# An antibody against the helix-and-loop surface of YifE

The binder covers a patch of YifE, a UPF0438 protein from Gallaecimonas, made up of one face of a helix, the loops on either side and the tip of a neighbouring helix. The binder is an antibody Fv. All structures and effects on binding here are computational predictions, not measured results.

Target sequence: MQTSFVSSKRFFDQKHFPHGFARSGDFTRSEANLLEAHGQSLQALASGLLSPATAEEHQFLETCQGTRQPASALEKVWAKYQRILDNRKRVLTLCDDWASLRNAKARYDEPDDSSED

Starting design: VH: EVQLQESGPSLVKPSQTLSLTCSVTGDTRKDGLWSWIRKFPGNKLEYMGYILSSGSTLYHPSLKSRISITRDTSKNQYYLQLNSVTTEDTATYYCASQGGKVWGAGTTVTVSS VL: DIVLTQSPATLSVTPGDSVSLSCRASQSVSTNLHWYQQKSHESPRLLIKYATKLMSGIPSRFSGSGSGTDFTLSINSVETEDFGMYFCQQAEGTPYTFGGGTKLEIK

Predicted complex (target, then binder):
């Protein structure tokens, strides 16, 4: 019987979450535990470096590509993590654009979800 | 946004292998699941299977013994092979990205002696 | 395999009418139900994802409802460009399956 989402090391994102996921205010302790335990394999699957070996891993990738809605706790937390990263990239891009032009205000009201375009 | 175009023969004889190509253009950075879908005469659609960015595939169980989906990432092309065809494989074949967000134009294949 | 049954097979209407198309699943598909439109000589177009989510660029007269086994696509005030085939598709389980389609035609 194959085990899904096996990771050899705890997952961290020092660039975007320098104090860890749980202390960021963005994740519950349960969500942070899932990311720390499985994030390495989730990232490897999502990037294509690791081939899916189980039905659950296939379903995860289907979710990443928008054919299925996130249903499992891992799928939901990964989608949440990606949404936070996408929002942070958006805010940074807006600040870079507008800071150089001294605009009246930055608009931050409708984040783009790639699965829904 | 991506654009997809199917190509291949329009006529295949029974017992032969049907081979189709899906050519992809545009920005593929968000696209990691590529599907083949066919529409039979009478408007019945069948999801045949997909290939992931990793090269891993998932096939419809009824086709698993005859189907192969492969890719050439350097050409941005995806391939369908269907072995041992019969007249029941006559259909319009589509490739699609992101589970059907974008579809190719379709190519009609007739299986006949 | 999860069977999707669409009804009616054909629906004849006059532009301006409001219509509802039914899709029933042989077992629960939760909200993993999508709707496609296919006009003559065109490829299918994704209208609604996840039972209720209207895709970008699709007119607001289209809406979807339902979960589990019973789903409805509604078109409020049909326009002439809406005539064609409509298919539901489930993505709850593999193999993904499609309904048999409903033909929306001019009366």
């Amino acid at each position: 019987m194959q085990t899904s989402f096996v990771s050899s090391k705890r997952f961290f994102d020092q660039k975007h979450f320098p104090h860890g996921f749980a202390r960021s205010g963005d994740f519950t302790r349960s969500e942070a535990n899932l990311l720390e335990a499985h994030g390495q394999s989730l990232q490897a699957l999502a990037s294509g470096l690791l081939s899916p070996a189980t039905a659950e891993e296939h379903q995860f990738l289907e979710t990443c590509q928008g054919t299925r809605q996130p249903a499992s706790a891992l799928e939901k937390v990964w989608a949440k993590y990606q949404r936070i990263l996408d929002n942070r990239k958006r805010v940074l891009t807006l600040c870079d654009d507008w800071a150089s032009l001294r605009n009246a205000k930055a608009r931050y009201d409708e984040p783009d979800d790639s699965s829904e375009d | 946004e991506v654009q997809l175009q199917e190509s291949g023969p329009s006529l295949v004889k029974p017992s032969q292998t049907l081979s189709l190509t899906c050519s992809v253009t545009g920005d593929t950075r968000k696209d990691g699941l590529w599907s083949w879908i066919r529409k039979f005469p009478g408007n019945k659609l069948e999801y045949m299977g997909y290939i992931l960015s990793s090269g891993s595939t998932l096939y419809h169980p009824s086709l698993k013994s005859r189907i192969s989906i492969t890719r050439d990432t350097s050409k941005n092309q995806y391939y369908l092979q269907l072995n041992s065809v019969t007249t029941e494989d006559t259909a319009t074949y589509y490739c699609a990205s992101q589970g059907g967000k974008v579809w190719g134009a379709g190519t009609t294949v007739t299986v006949s002696s | 395999d999860i069977v999707l049954t669409q009804s009616p097979a054909t629906l004849s209407v006059t532009p301006g009418d409001s219509v509802s198309l039914s899709c029933r699943a042989s077992q629960s598909v939760s909200t993993n139900l999508h709707w496609y439109q296919q006009k003559s000589h065109e490829s299918p177009r994704l209208l609604i994802k996840y039972a209720t989510k209207l895709m970008s660029g699709i007119p607001s007269r289209f809406s979807g409802s339902g979960s589990g086994t019973d789903f409805t696509l509604s078109i409020n005030s049909v326009e002439t460009e809406d005539f064609g085939m409509y298919f539901c598709q489930q993505a709850e389980g593999t193999p993904y399956t499609f309904g048999g389609g409903t033909k929306l035609e001019i009366k």

H: and L: mark the antibody's heavy and light chains, and residues without a prefix belong to the target. Numbering runs sequentially along each chain. Each step edits the best design so far, called the reference, and is compared with it.

## CDR-H1 and CDR-L1

Problem: What does H:L33Y, an aromatic ring in CDR-H1, do?

Solution: The design ranks far lower. H:Leu33 packs against Glu62 and Gln65, and its backbone hydrogen-bonds to Gln65. With tyrosine, the model finds no reliable binding position. The ring may be too bulky to sit against the helix.

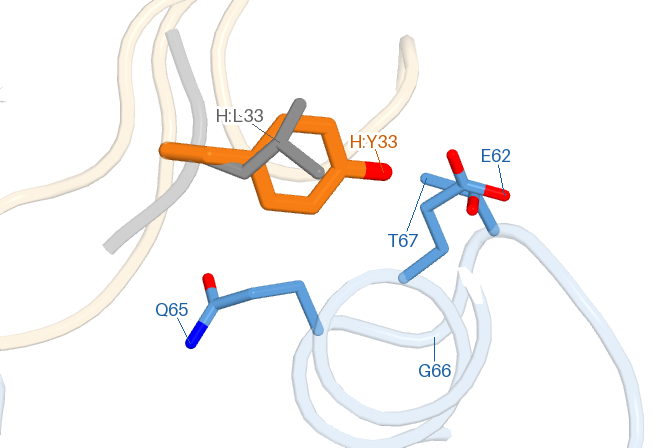
H:L33Y laid onto the earlier pose near Glu62, Gln65, Gly66 and Thr67, with the old side chain gray, the new one orange and target residues blue. These views use one predicted model apiece and draw its polar contacts as dashes; only those that persist from model to model count as bonds in the text.

Problem: How does L:T31N, exchanging hydroxyl for amide in CDR-L1, fare?

Solution: Predicted binding is weaker. Threonine hydrogen-bonds to Gln69, whereas asparagine only grazes it. Both are polar, but the amide probably lies at the wrong distance or angle.

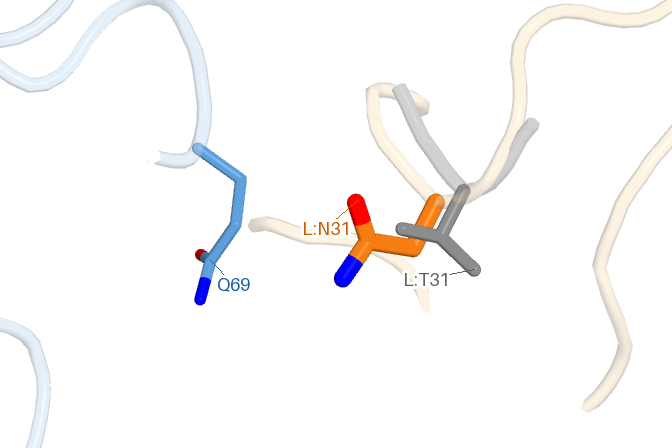
L:T31N beside Gln69.

Problem: What follows from H:T28P, a proline in CDR-H1?

Solution: It ranks much lower. H:Thr28 has no lasting target contact, yet the variant cannot be placed with confidence. Contacts do not explain this, though proline's restricted backbone may distort the loop.

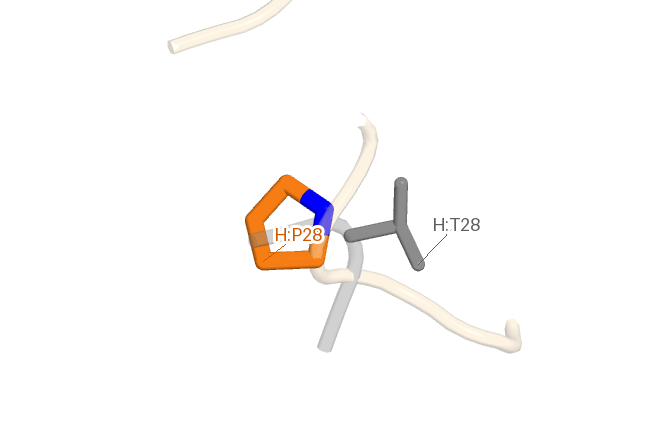
H:T28P, with no target residue close enough to draw.

## CDR-H2 and the patch from Ser47 to Leu61

Problem: What comes of adding a methyl group through H:S56T?

Solution: Predicted binding is much weaker. Serine packs on Pro52, and threonine touches both Pro52 and His58. The added contact leaves the drop unexplained, although a branched side chain may crowd this spot.

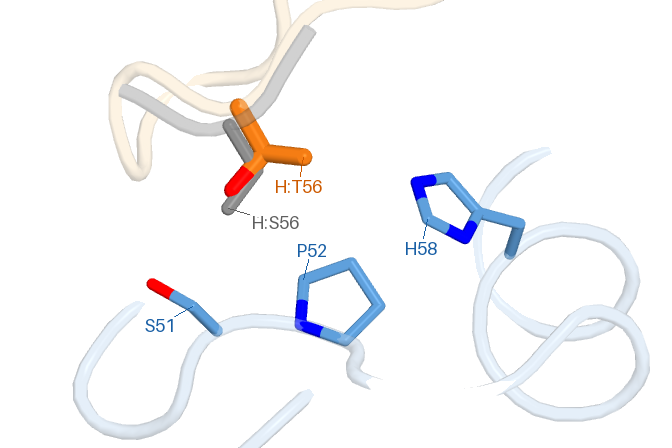
H:S56T with Ser51, Pro52 and His58.

Problem: How does the larger, nonpolar side chain of H:S53L compare?

Solution: It ranks higher and becomes the reference. Serine makes no consistent contact, while leucine reaches Gly48, whose lack of a side chain leaves backbone open for packing. Elsewhere, L:Ala91 gains packing on Thr67 and L:Tyr96 loses its hydrogen bond to that residue, so the benefit may partly reflect a shifted fit.

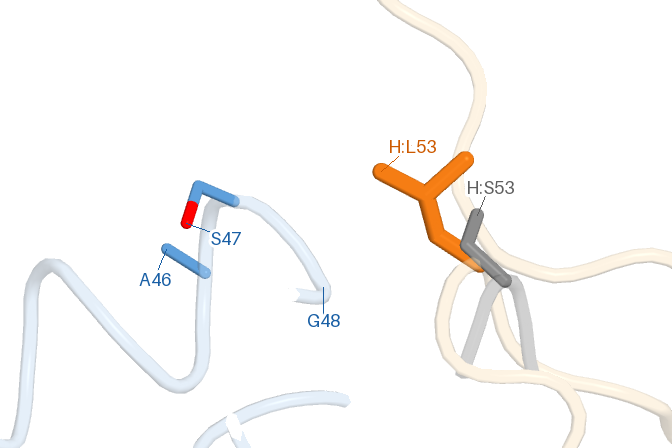
H:S53L near Ala46, Ser47 and Gly48.

Problem: And H:L53M, methionine at the same position?

Solution: The result ranks lower, so leucine stays. Methionine touches Ser47 as well as Gly48. L:Tyr96 regains its hydrogen bond to Thr67, but both it and L:Ala91 stop packing there. The flexible side chain may support a less snug fit across the interface.

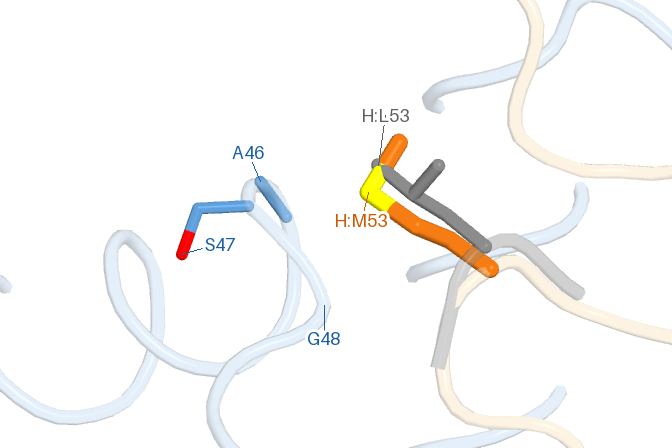
H:L53M near Ala46, Ser47 and Gly48.

Problem: What is the effect of H:L52F, from aliphatic to aromatic?

Solution: Predicted binding is stronger, and the edit joins the reference. Phenylalanine keeps leucine's packing on Pro52 and Leu61 and adds His58, suggesting that a flat, nonpolar ring spans this patch well. H:Tyr50 also gains packing on His58, and the H:Lys30 backbone bonds to Gln65, while H:Gly99 and L:Lys49 lose hydrogen bonds to Gln65 and Gly66, respectively.

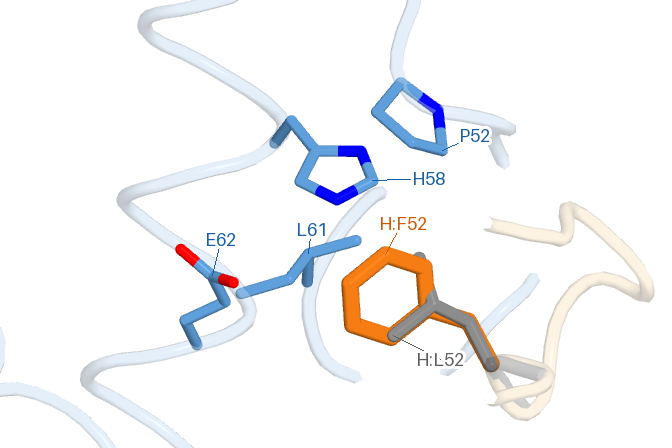
H:L52F among Pro52, His58, Leu61 and Glu62.

## The stretch from Glu62 to Gln69

Problem: What happens when L:T94K puts a positive charge in CDR-L3?

Solution: The design ranks higher and is the new reference. Threonine scarcely reaches Glu62, but the longer lysine forms a salt bridge with its carboxylate. That pairing probably accounts for the gain, which comes even though H:Leu53 loses contact with Gly48.

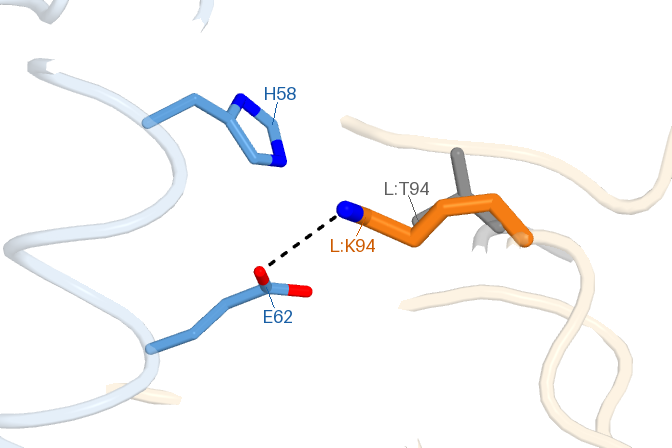
L:T94K with His58 and Glu62.

Problem: How does H:G32L, giving a CDR-H1 glycine a side chain, turn out?

Solution: It ranks far lower. Leucine keeps the backbone hydrogen bond to Gln65 and adds packing on Ser47, Gly48 and Gln65. However, H:Ser54 loses Gly48, H:Leu58 loses His58, and L:Tyr50 loses its bond to Gly66. The added bulk may lever other loops out of place.

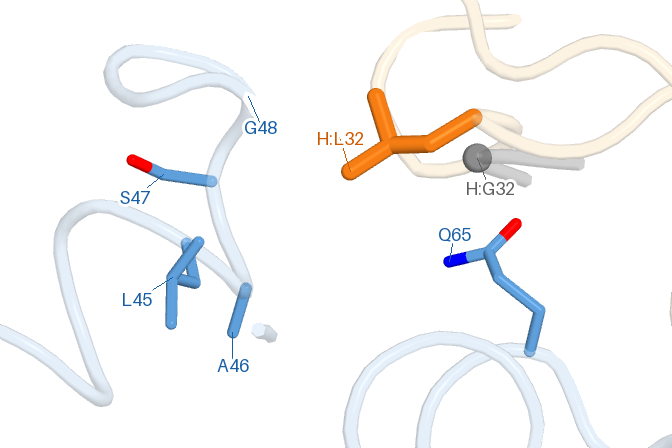
H:G32L near Leu45, Ala46, Ser47, Gly48 and Gln65.

Problem: What does arginine do in CDR-L2, through L:Y50R?

Solution: Predicted binding is about the same, and the reference stands. Tyrosine hydrogen-bonds to the backbones of Gly66 and Arg68 and packs on both and on Gln69. Arginine keeps the Gly66 bond and the packing on Arg68 and Gln69. It also bonds to Gln69, while L:Thr31 stops doing so. Gains and losses appear to cancel.

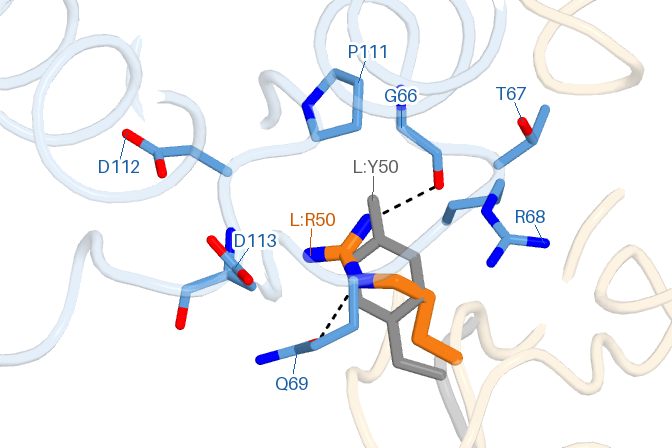
L:Y50R with Gly66, Thr67, Arg68 and Gln69, the old binder laid onto the new pose.

Problem: What about shortening an acidic CDR-L3 side chain with L:E92D?

Solution: The ranking hardly moves, and glutamate stays. Both residues form a salt bridge and a backbone hydrogen bond with Arg68. The long, flexible arginine can presumably meet either carboxylate.

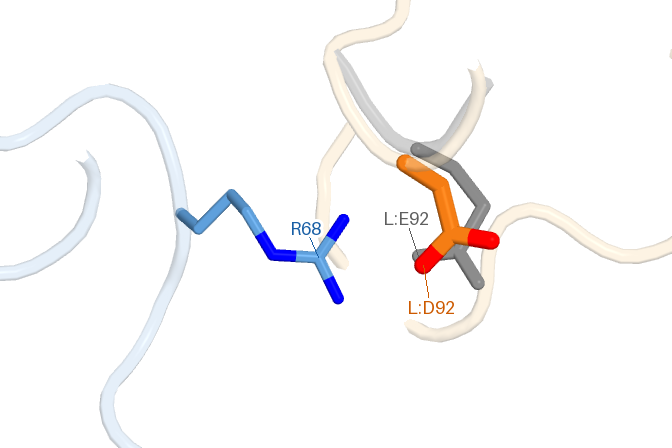
L:E92D beside Arg68.

Problem: Where does the smaller ring of L:Y50H leave the design?

Solution: It ranks about level with the reference, which keeps tyrosine. Histidine gives up the bond to Arg68 and the packing on Gly66. Like tyrosine and arginine, it bonds to the Gly66 backbone and packs on Arg68 and Gln69, and those shared contacts may be sufficient.

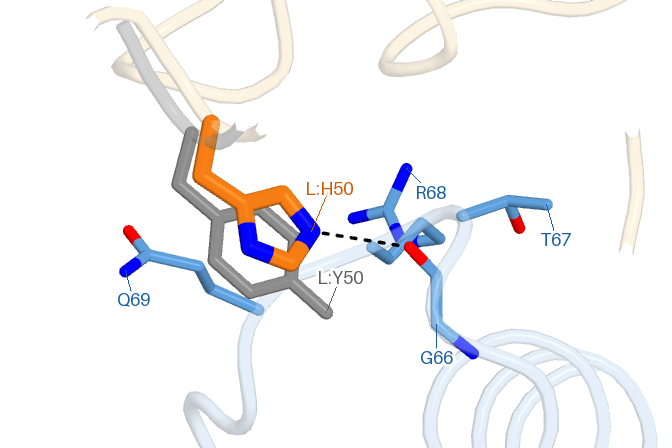
L:Y50H with Gly66, Thr67, Arg68 and Gln69.

## Heavy-chain loops around Leu61 and Gln65

Problem: What does the added hydroxyl of H:F52Y do?

Solution: Predicted binding is far weaker. Tyrosine hydrogen-bonds to the backbones of Leu45 and Ala46 and packs on Leu61 and Gln65, leaving Pro52 and His58. H:Tyr50 and H:Leu58 also stop packing on His58. Satisfying the hydroxyl seems to draw the ring away from the patch that phenylalanine covers.

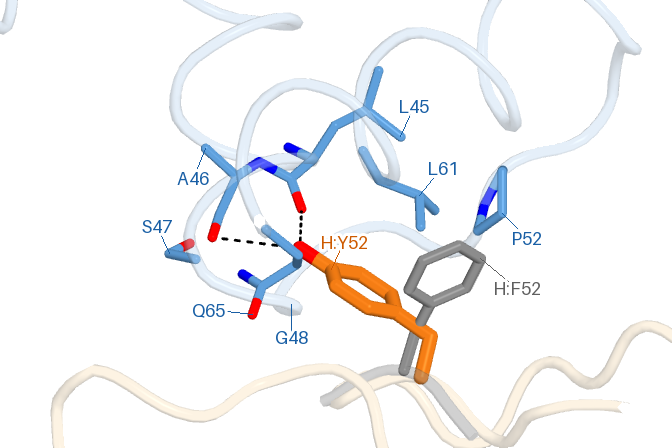
H:F52Y with Leu45, Ala46, Pro52, Leu61 and Gln65.

Problem: How does H:D31P, replacing a CDR-H1 aspartate with proline, perform?

Solution: The design ranks much lower. Aspartate only brushes Gln65, and proline makes no stable contact. Next door, H:Lys30 loses its backbone bond to Gln65, hinting at a change in loop shape.

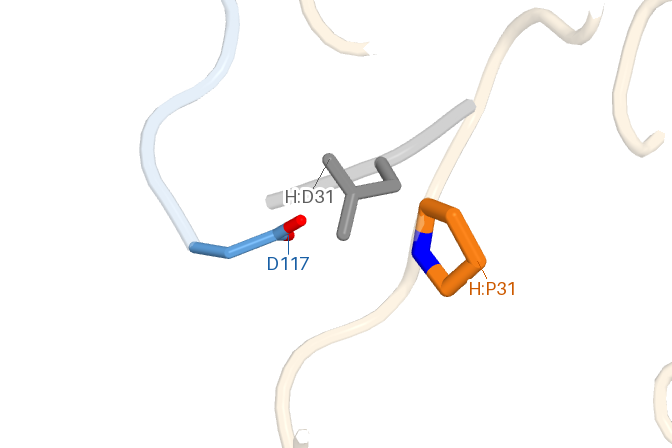
H:D31P with Asp117, the old binder laid onto the new pose.

Problem: What results from the β-branched side chain of H:F52I?

Solution: It ranks far below the reference. Isoleucine packs only on Pro52, giving up His58 and Leu61, and H:Tyr50 and H:Leu58 lose His58 too. Being nonpolar is apparently insufficient without the shape to reach across the patch.

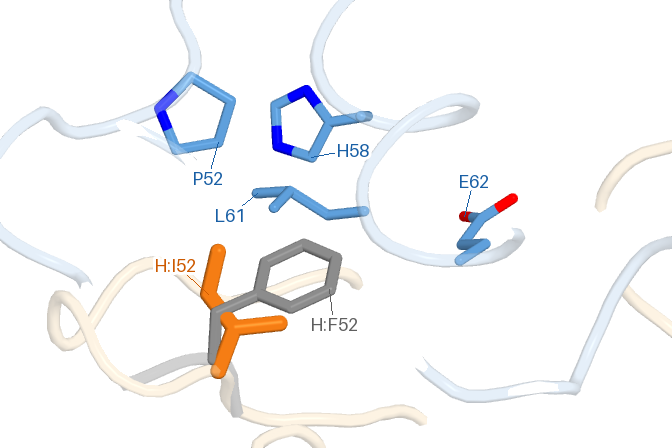
H:F52I among Pro52, His58, Leu61 and Glu62.

Problem: How does a small, neutral residue compare in H:D31S?

Solution: Predicted binding is much weaker. Serine, like aspartate, makes only glancing contact with Gln65. H:Gly99 and L:Lys49 regain hydrogen bonds, but H:Lys30 loses its bond to Gln65 and H:Tyr50 loses His58. Since both replacements cost the H:Lys30 bond, aspartate may help organize CDR-H1.

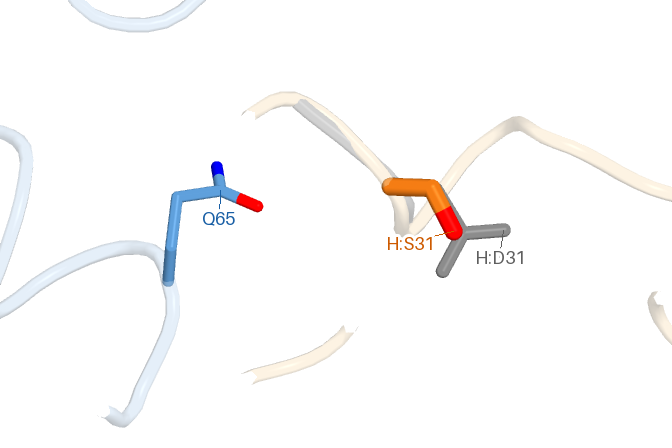
H:D31S beside Gln65.

## What the surface asks of a binder

The best design carries H:L52F/S53L and L:T94K. It ranks far higher than the start, and its interface is predicted with confidence.

Final design: VH: EVQLQESGPSLVKPSQTLSLTCSVTGDTRKDGLWSWIRKFPGNKLEYMGYIFLSGSTLYHPSLKSRISITRDTSKNQYYLQLNSVTTEDTATYYCASQGGKVWGAGTTVTVSS VL: DIVLTQSPATLSVTPGDSVSLSCRASQSVSTNLHWYQQKSHESPRLLIKYATKLMSGIPSRFSGSGSGTDFTLSINSVETEDFGMYFCQQAEGKPYTFGGGTKLEIK

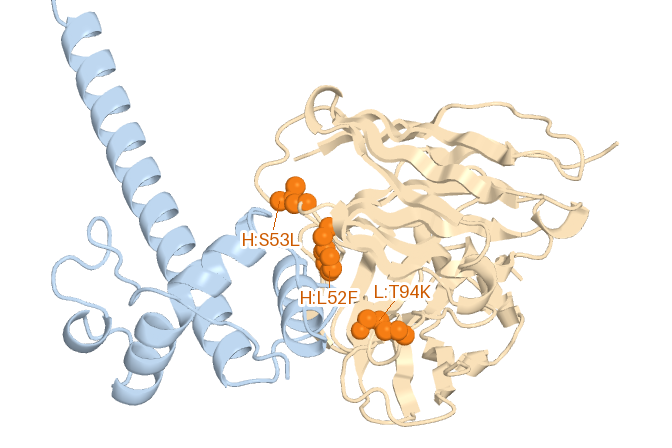
The final complex, with the target pale blue, the binder pale orange and side chains that differ from the start as orange spheres.

Over Pro52, His58 and Leu61, the predictions favor a nonpolar aromatic ring, H:Phe52, flanked by H:Tyr50, H:Leu58 and a small H:Ser56. Leucine is preferred at H:53, although it has no steady contact in the final model.

Glu62 is best served by a positive charge at L:94, alongside hydrogen bonds from H:Tyr50 and L:Tyr96. Arg68 pairs with either acidic residue at L:92. The loop from Gly66 to Gln69 suits hydrogen-bonding partners: threonine at L:31, and tyrosine, arginine or histidine at L:50.

Gln65 is held by the backbones of H:Lys30, H:Gly32 and H:Leu33, and the predictions favor leaving this loop intact, including H:Thr28 and H:Asp31. They disfavor proline at H:28 or H:31, added bulk at H:32, H:33 or H:56, and tyrosine or isoleucine at H:52. On this surface, a side chain that touches more of the target can still weaken predicted binding.